Q: The target is a TrmB transcription regulator C-terminal domain-containing protein from a Candidatus Bathyarchaeota archaeon.

Target sequence: MQIFSKFKEMIKGCRQEMLIAFPYISEELLMDFYQLVRLLAGKIRLCFMVCKGINENVYKTLSNIGEVKFRDKMFGGGAISDSREVLLLFSDEKGEVTAIWSDHPGLAGLAKDYFNYLWRESVA

Starting minibinder: MTKEEIEEQFLDLAEELVEKAEESGDEERIKKAKQLKKKVEKAIEEGVDPYPVLAEMAKFANN

Predicted starting complex, target first:
């Protein structure tokens, strides 16, 4: 799965922070991403923006390794590493999840600023 | 950062993609870049979340 391969590379390169938005995806897929992100626990700043209504055990798992905030509605997800790399997740009209990776500086900066804008309005 | 500042950043990125496409001289790529800019403008005008366009811009920039 190209999504996980690229995400693993982002994990290896992350040195300061990773900002993660988990959209309406299956809990199985979410936990697969978690298994990779947990490698950063205690080493860098982790921020998880998640949809309200997630399983309480998932919430507890994420809160053990980073800050968690909730939103009522999210149109997509992704991860931003050090304001340098971004992995964007989106669903097509059939509900299939696809991903796009980028290290374009303008795009990474915009993704981070957009994340922080939403984060400020999210509920802890 | 305000909503207006974020919207301006989306427009700035879209314009950068158009400028890069114009430098390439590839008419099909220029057309795609301009279509993305219009999508950003429309999302802002309608008050719709521009996140899906961010993903399209990333895909475009990778090509």
């Amino acid at each position: 799965m190209q999504i996980f391969s690229k995400f693993k590379e982002m994990i290896k390169g992350c040195r300061q922070e990773m900002l993660i938005a988990f959209p309406y995806i299956s809990e199985e897929l979410l936990m697969d991403f978690y298994q990779l992100v947990r490698l950063l626990a205690g080493k860098i700043r982790l921020c998880f923006m998640v949809c309200k209504g997630i399983n309480e055990n998932v919430y507890k798992t994420l809160s053990n390794i980073g800050e968690v905030k909730f939103r009522d509605k999210m149109f997509g997800g992704g991860a931003i590493s050090d304001s340098r790399e971004v992995l964007l997740l989106f669903s097509d009209e059939k509900g299939e999840v696809t991903a796009i990776w980028s290290d374009h500086p303008g795009l990474a900066g915009l993704a981070k600023d957009y994340f922080n804008y939403l984060w400020r309005e999210s509920v802890a | 950062m305000t909503k207006e500042e974020i919207e301006e950043q989306f427009l700035d990125l879209a314009e950068e993609l158009v400028e890069k496409a114009e430098e390439s001289g590839d008419e099909e790529r220029i057309k795609k870049a301009k279509q993305l800019k219009k999508k950003v403008e429309k999302a802002i005008e309608e008050g719709v979340d521009p996140y899906p366009v961010l993903a399209e811009m990333a895909k475009f920039a990778n090509n």

A: Nothing here is measured in a lab: the structures are predicted, and every effect is judged from those predictions.

Q: What does Ala55Val do, in the binder's third helix?

A: It ranks better and becomes the template. Alanine touches the target's Phe90, while valine also reaches Leu88, probably filling this hydrophobic patch more fully. The gain comes despite lost hydrogen bonds from binder Met1 and Glu16.

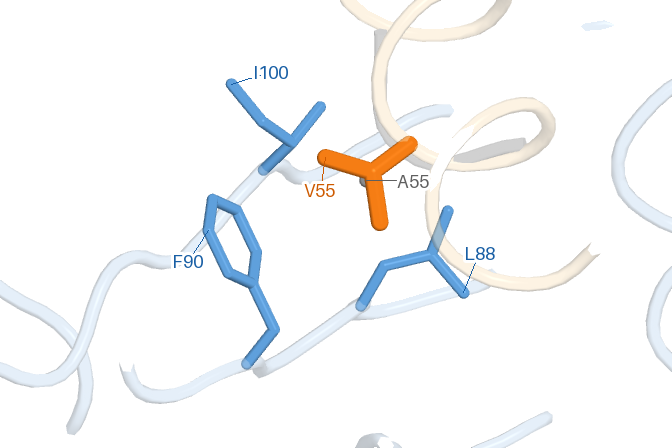
Ala55Val with target Leu88, Phe90 and Ile100; close-ups show the old side chain gray, the new one orange and target residues blue. These views use one predicted model apiece and draw its polar contacts as dashes; the text follows the consensus of the predictions, so the two can differ.

Q: And Asp49His, in the loop before that helix?

A: It ranks about the same, so the template stays. Like aspartate, histidine lies against the target's Phe75 and hydrogen-bonds to Tyr114, suggesting that a negative charge is unnecessary here.

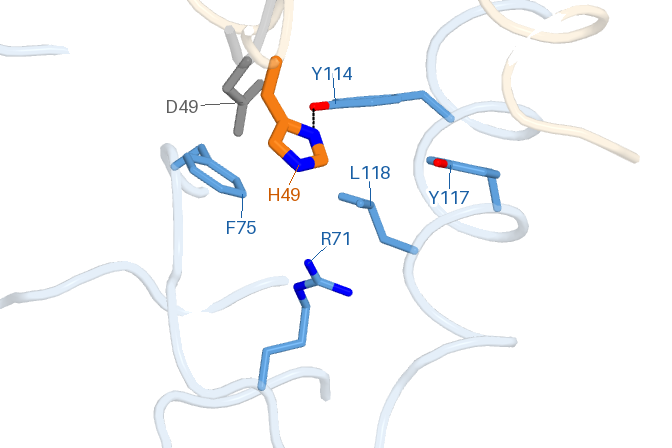
Asp49His with target Arg71, Phe75, Tyr114, Tyr117 and Leu118.

Q: How does Ile6Glu fare, in the first helix?

A: It is a far poorer predicted binder. Isoleucine rests against Asp113, Tyr114 and Tyr117 on a target helix. The mutant cannot be placed reliably, so its contacts are unknown, but a carboxylate plausibly suits neither the aromatic rings nor the nearby aspartate.

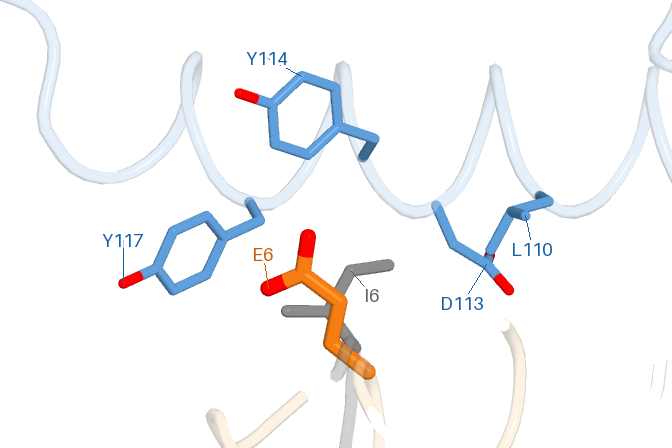
Ile6Glu with target Leu110, Asp113, Tyr114 and Tyr117.

Q: What about Glu16Trp, farther along that helix?

A: The design ranks much worse. Glutamate only grazes the target's His104, whereas tryptophan presses against it. The added contact doesn't explain the drop, though the bulky ring may be awkward to accommodate.

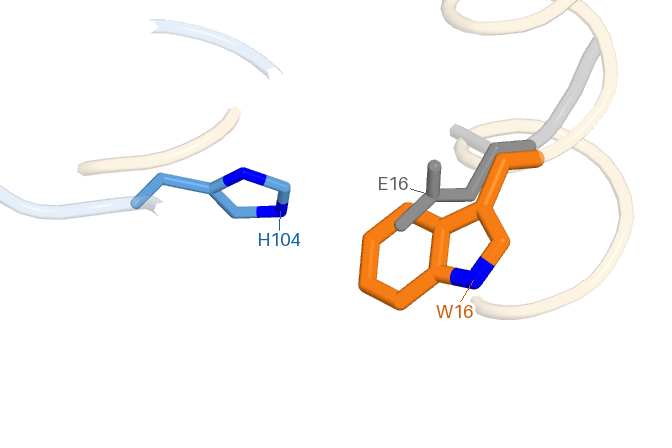
Glu16Trp with target His104.

Q: What happens with Asp49Trp?

A: It ranks worse. Tryptophan touches the target's Phe75, Tyr114 and Tyr117, but gives up the hydrogen bond to Tyr114. Binder Phe10 also loses Tyr114, and Leu13 loses the target's Leu110, so the large ring may be unsettling its neighbors.

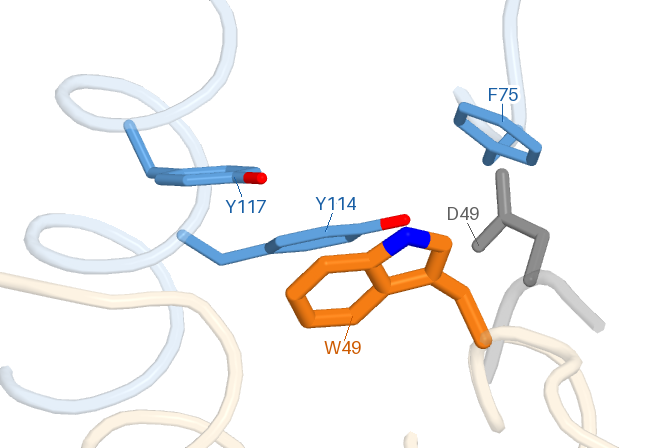
Asp49Trp with target Phe75, Tyr114 and Tyr117.

Q: And Pro50Glu, early in the third helix?

A: The ranking is essentially unchanged, and the mutation is not kept. Proline brushes the target's Tyr114, and glutamate makes fuller contact, perhaps through its methylene groups, with no evident benefit.

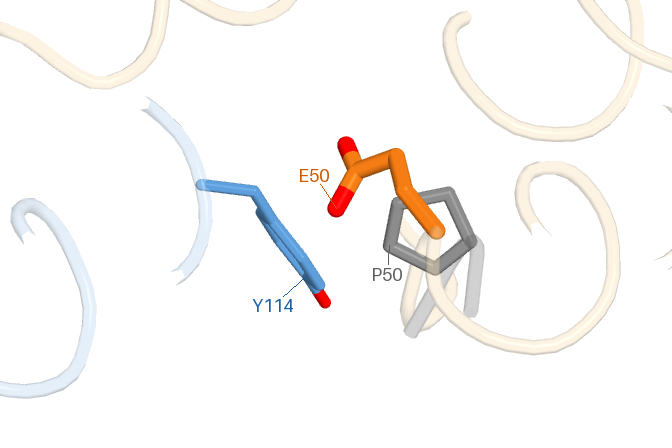
Pro50Glu with target Tyr114.

Q: What does Met57Glu do, later in that helix?

A: It makes a poorer predicted binder. Both side chains only skim the target's Leu107 and Leu110, while binder Ile6 loses the target's Tyr117. A charge beside those leucines may be costly, or methionine may help support the binder's fold.

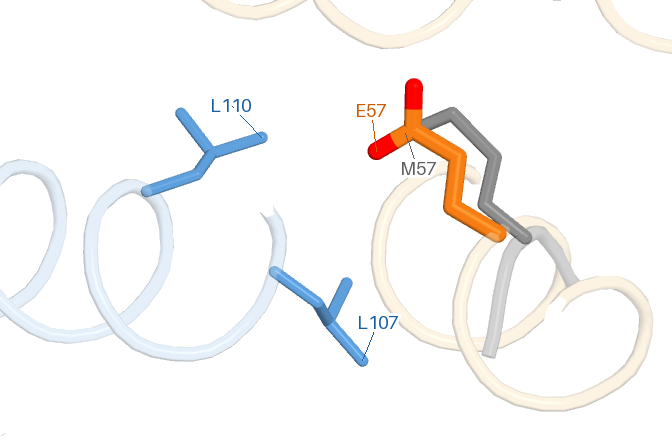
Met57Glu with target Leu107 and Leu110.

Q: How does Ile6Lys compare with the template?

A: It ranks far worse. Lysine keeps isoleucine's contacts with the target's Tyr114 and Tyr117 but loses Asp113, despite their opposite charges. With glutamate also faring badly, this site seems to disfavor either charge.

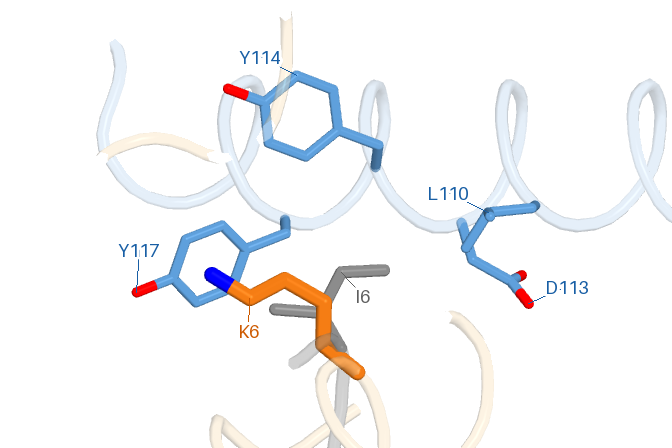
Ile6Lys with target Leu110, Asp113, Tyr114 and Tyr117.

Q: What about Ala61Leu, near the end of the third helix?

A: This is a better predicted binder, and it becomes the template, retaining Val55. Alanine touches the target's His104; leucine extends to Leu107 as well, which binder Ala58 no longer touches. Binder Asn62 also gains the target's Ile100. The larger side chain probably covers this hydrophobic surface better.

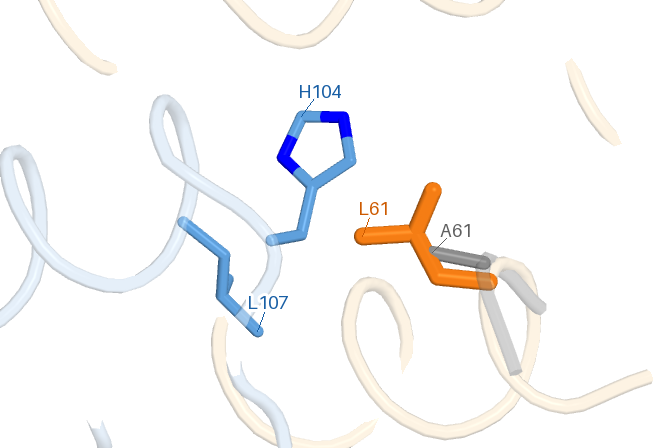
Ala61Leu with target His104 and Leu107.

Q: And Ile6Met?

A: It ranks better and joins the template. Methionine keeps the target's Tyr114 and Tyr117 but leaves Asp113, which also loses its hydrogen bond from binder Gln9. Binder Asp49 now nestles against Tyr114. Lysine touches the same tyrosines, so the difference is likely chemical: methionine is flexible and uncharged, with a sulfur that suits aromatic rings.

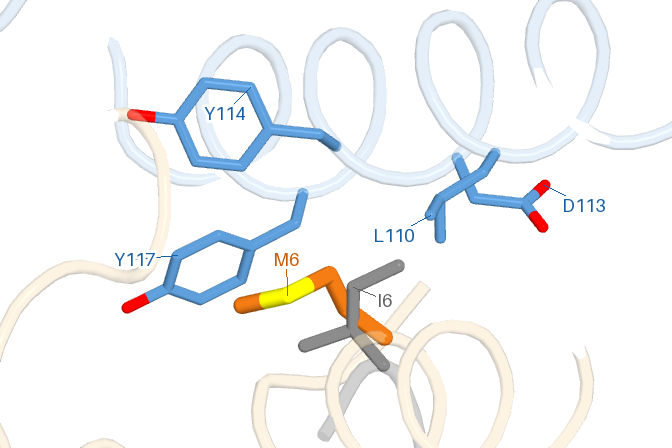
Ile6Met with target Leu110, Asp113, Tyr114 and Tyr117.

Q: What does Met1Trp do at the binder's N-terminus?

A: The result is a much poorer predicted binder. Either residue touches the target's Asp113, so that contact explains little. Elsewhere, binder Leu54 trades the target's Leu88 for Tyr114, and binder Gln9 comes away from Asp113, suggesting that the bulky ring shifts how the binder sits.

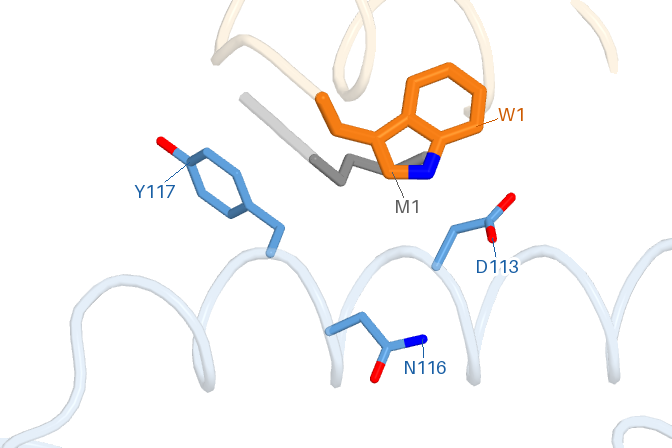
Met1Trp with target Asp113, Asn116 and Tyr117.

Q: How does Glu16Ser fare?

A: It ranks about level with the template, which stays. Glutamate's faint contact with the target's His104 disappears, and serine finds no lasting partner, so that contact appears to contribute little.

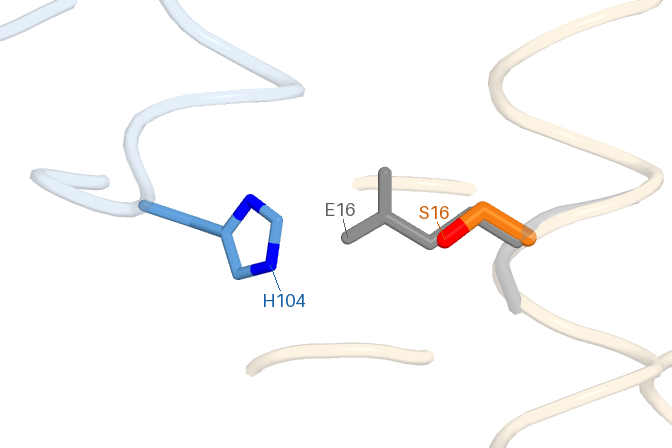
Glu16Ser with target His104.

Q: What about Leu54Val, in the third helix?

A: It ranks far worse. Leucine fits against the target's Leu88, Leu110 and Ala111, while the shorter valine only grazes Leu88, Leu107 and Leu110. Binder Gln9 and Glu16 regain hydrogen bonds, but these apparently cannot offset an underfilled hydrophobic site.

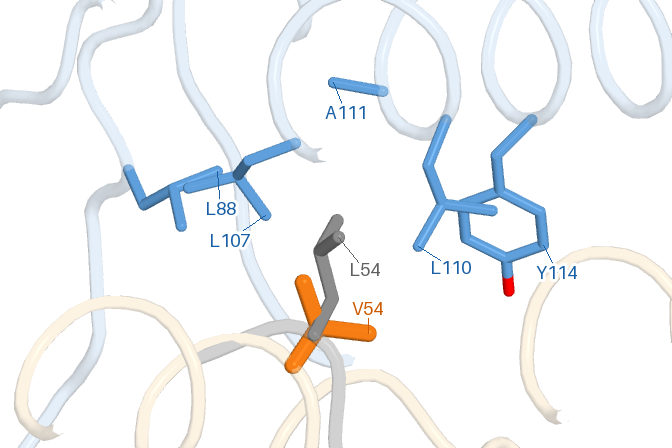
Leu54Val with target Leu88, Leu107, Leu110, Ala111 and Tyr114.

Q: And Leu54Asn?

A: It too is a far poorer predicted binder. Asparagine touches only the target's Leu107, giving up leucine's partners, and binder Tyr51 loses its hydrogen bond to the backbone of target Leu89. A polar amide is probably ill-suited to these nonpolar surroundings.

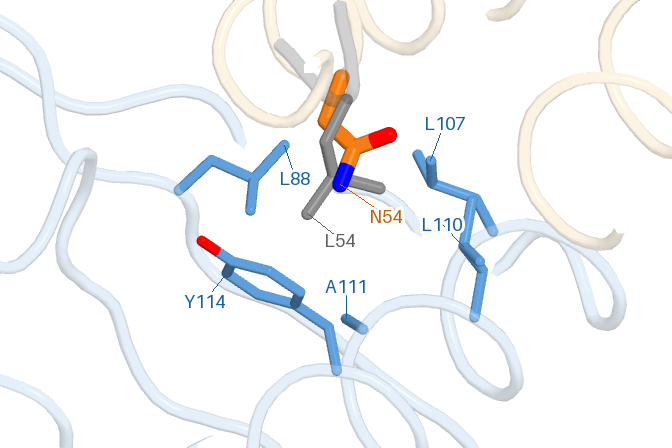
Leu54Asn with target Leu88, Leu107, Leu110, Ala111 and Tyr114.

Q: What happens with Phe10Tyr, in the first helix?

A: The design ranks much worse. Both rings lie against the target's Leu110 and Tyr114, and binder Met1 even regains a backbone hydrogen bond to target Arg120. The contacts don't account for the drop; the added hydroxyl may lack room or a partner.

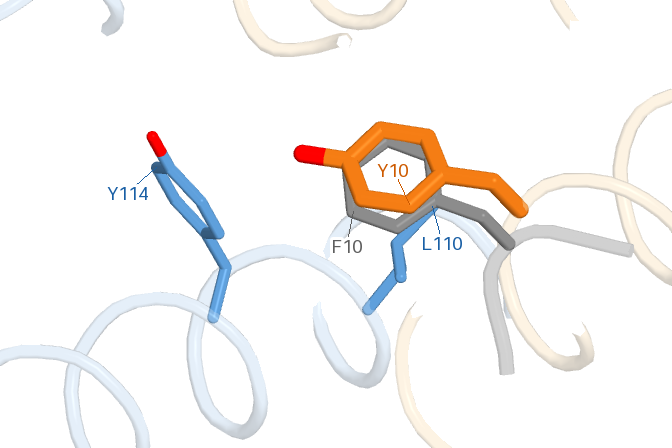
Phe10Tyr with target Leu110 and Tyr114.

Q: And Phe10Leu?

A: It ranks far worse as well. Leucine keeps the target's Leu110 but loses Tyr114, while binder Leu13 slips off Leu110 and Leu54 off the target's Leu88. Taken with tyrosine, this suggests the site needs both phenylalanine's reach and its wholly nonpolar ring.

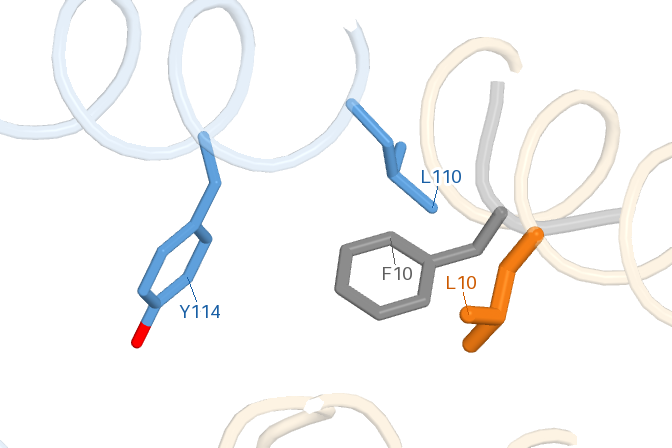
Phe10Leu with target Leu110 and Tyr114.

Q: What does Glu16Gln do?

A: It ranks much the same and is not carried forward. Like serine, glutamine loses the light touch on the target's His104 and makes no persistent contact. This position seems to accept modest polar side chains, charged or not.

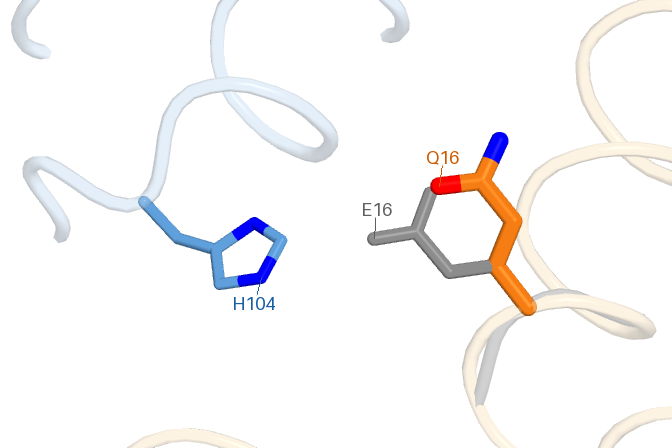
Glu16Gln with target His104.

Q: Which design is best overall?

A: The template carrying Ile6Met/Ala55Val/Ala61Leu is a far better predicted binder than the start, and its interface is modelled with confidence.

Its sequence is: MTKEEMEEQFLDLAEELVEKAEESGDEERIKKAKQLKKKVEKAIEEGVDPYPVLVEMAKFLNN

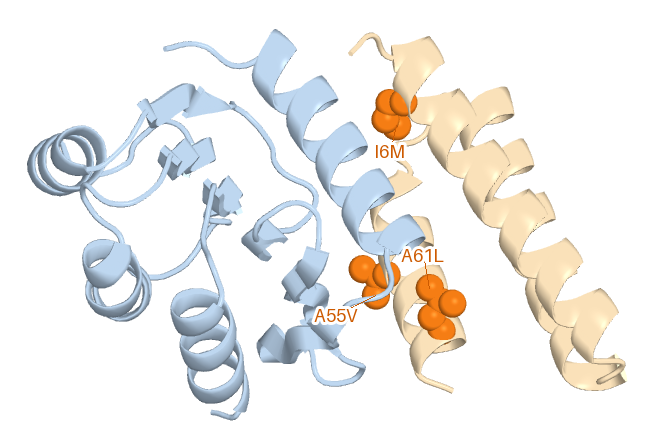
The final complex, with the target pale blue, the binder pale orange and the side chains that differ from the start as orange spheres.

Q: What does this target want from a binder?

A: The predictions favor well-fitted hydrophobic side chains. On the binder's first helix, that means methionine at position 6 against the target's Tyr114 and Tyr117, and phenylalanine at 10 against Leu110 and Tyr114. On the third helix, it means leucine at 54 against Leu88, Leu110 and Ala111, valine at 55 against Leu88 and Phe90, and leucine at 61 against His104 and Leu107.

Binder Tyr51 and Asn62 add hydrogen bonds to the target's backbone, though neither is tested by mutation. At binder position 49, aspartate and histidine serve about equally, both hydrogen-bonding to Tyr114. Position 16 tolerates serine or glutamine, and 50 tolerates glutamate.

The predictions disfavor either charge at 6, glutamate at 57, a shorter or polar side chain at 54, tyrosine or leucine at 10, and tryptophan at 1, 16 or 49. Extra bulk appears to pay where it extends a small side chain onto the target's hydrophobic surface, as at 55 and 61.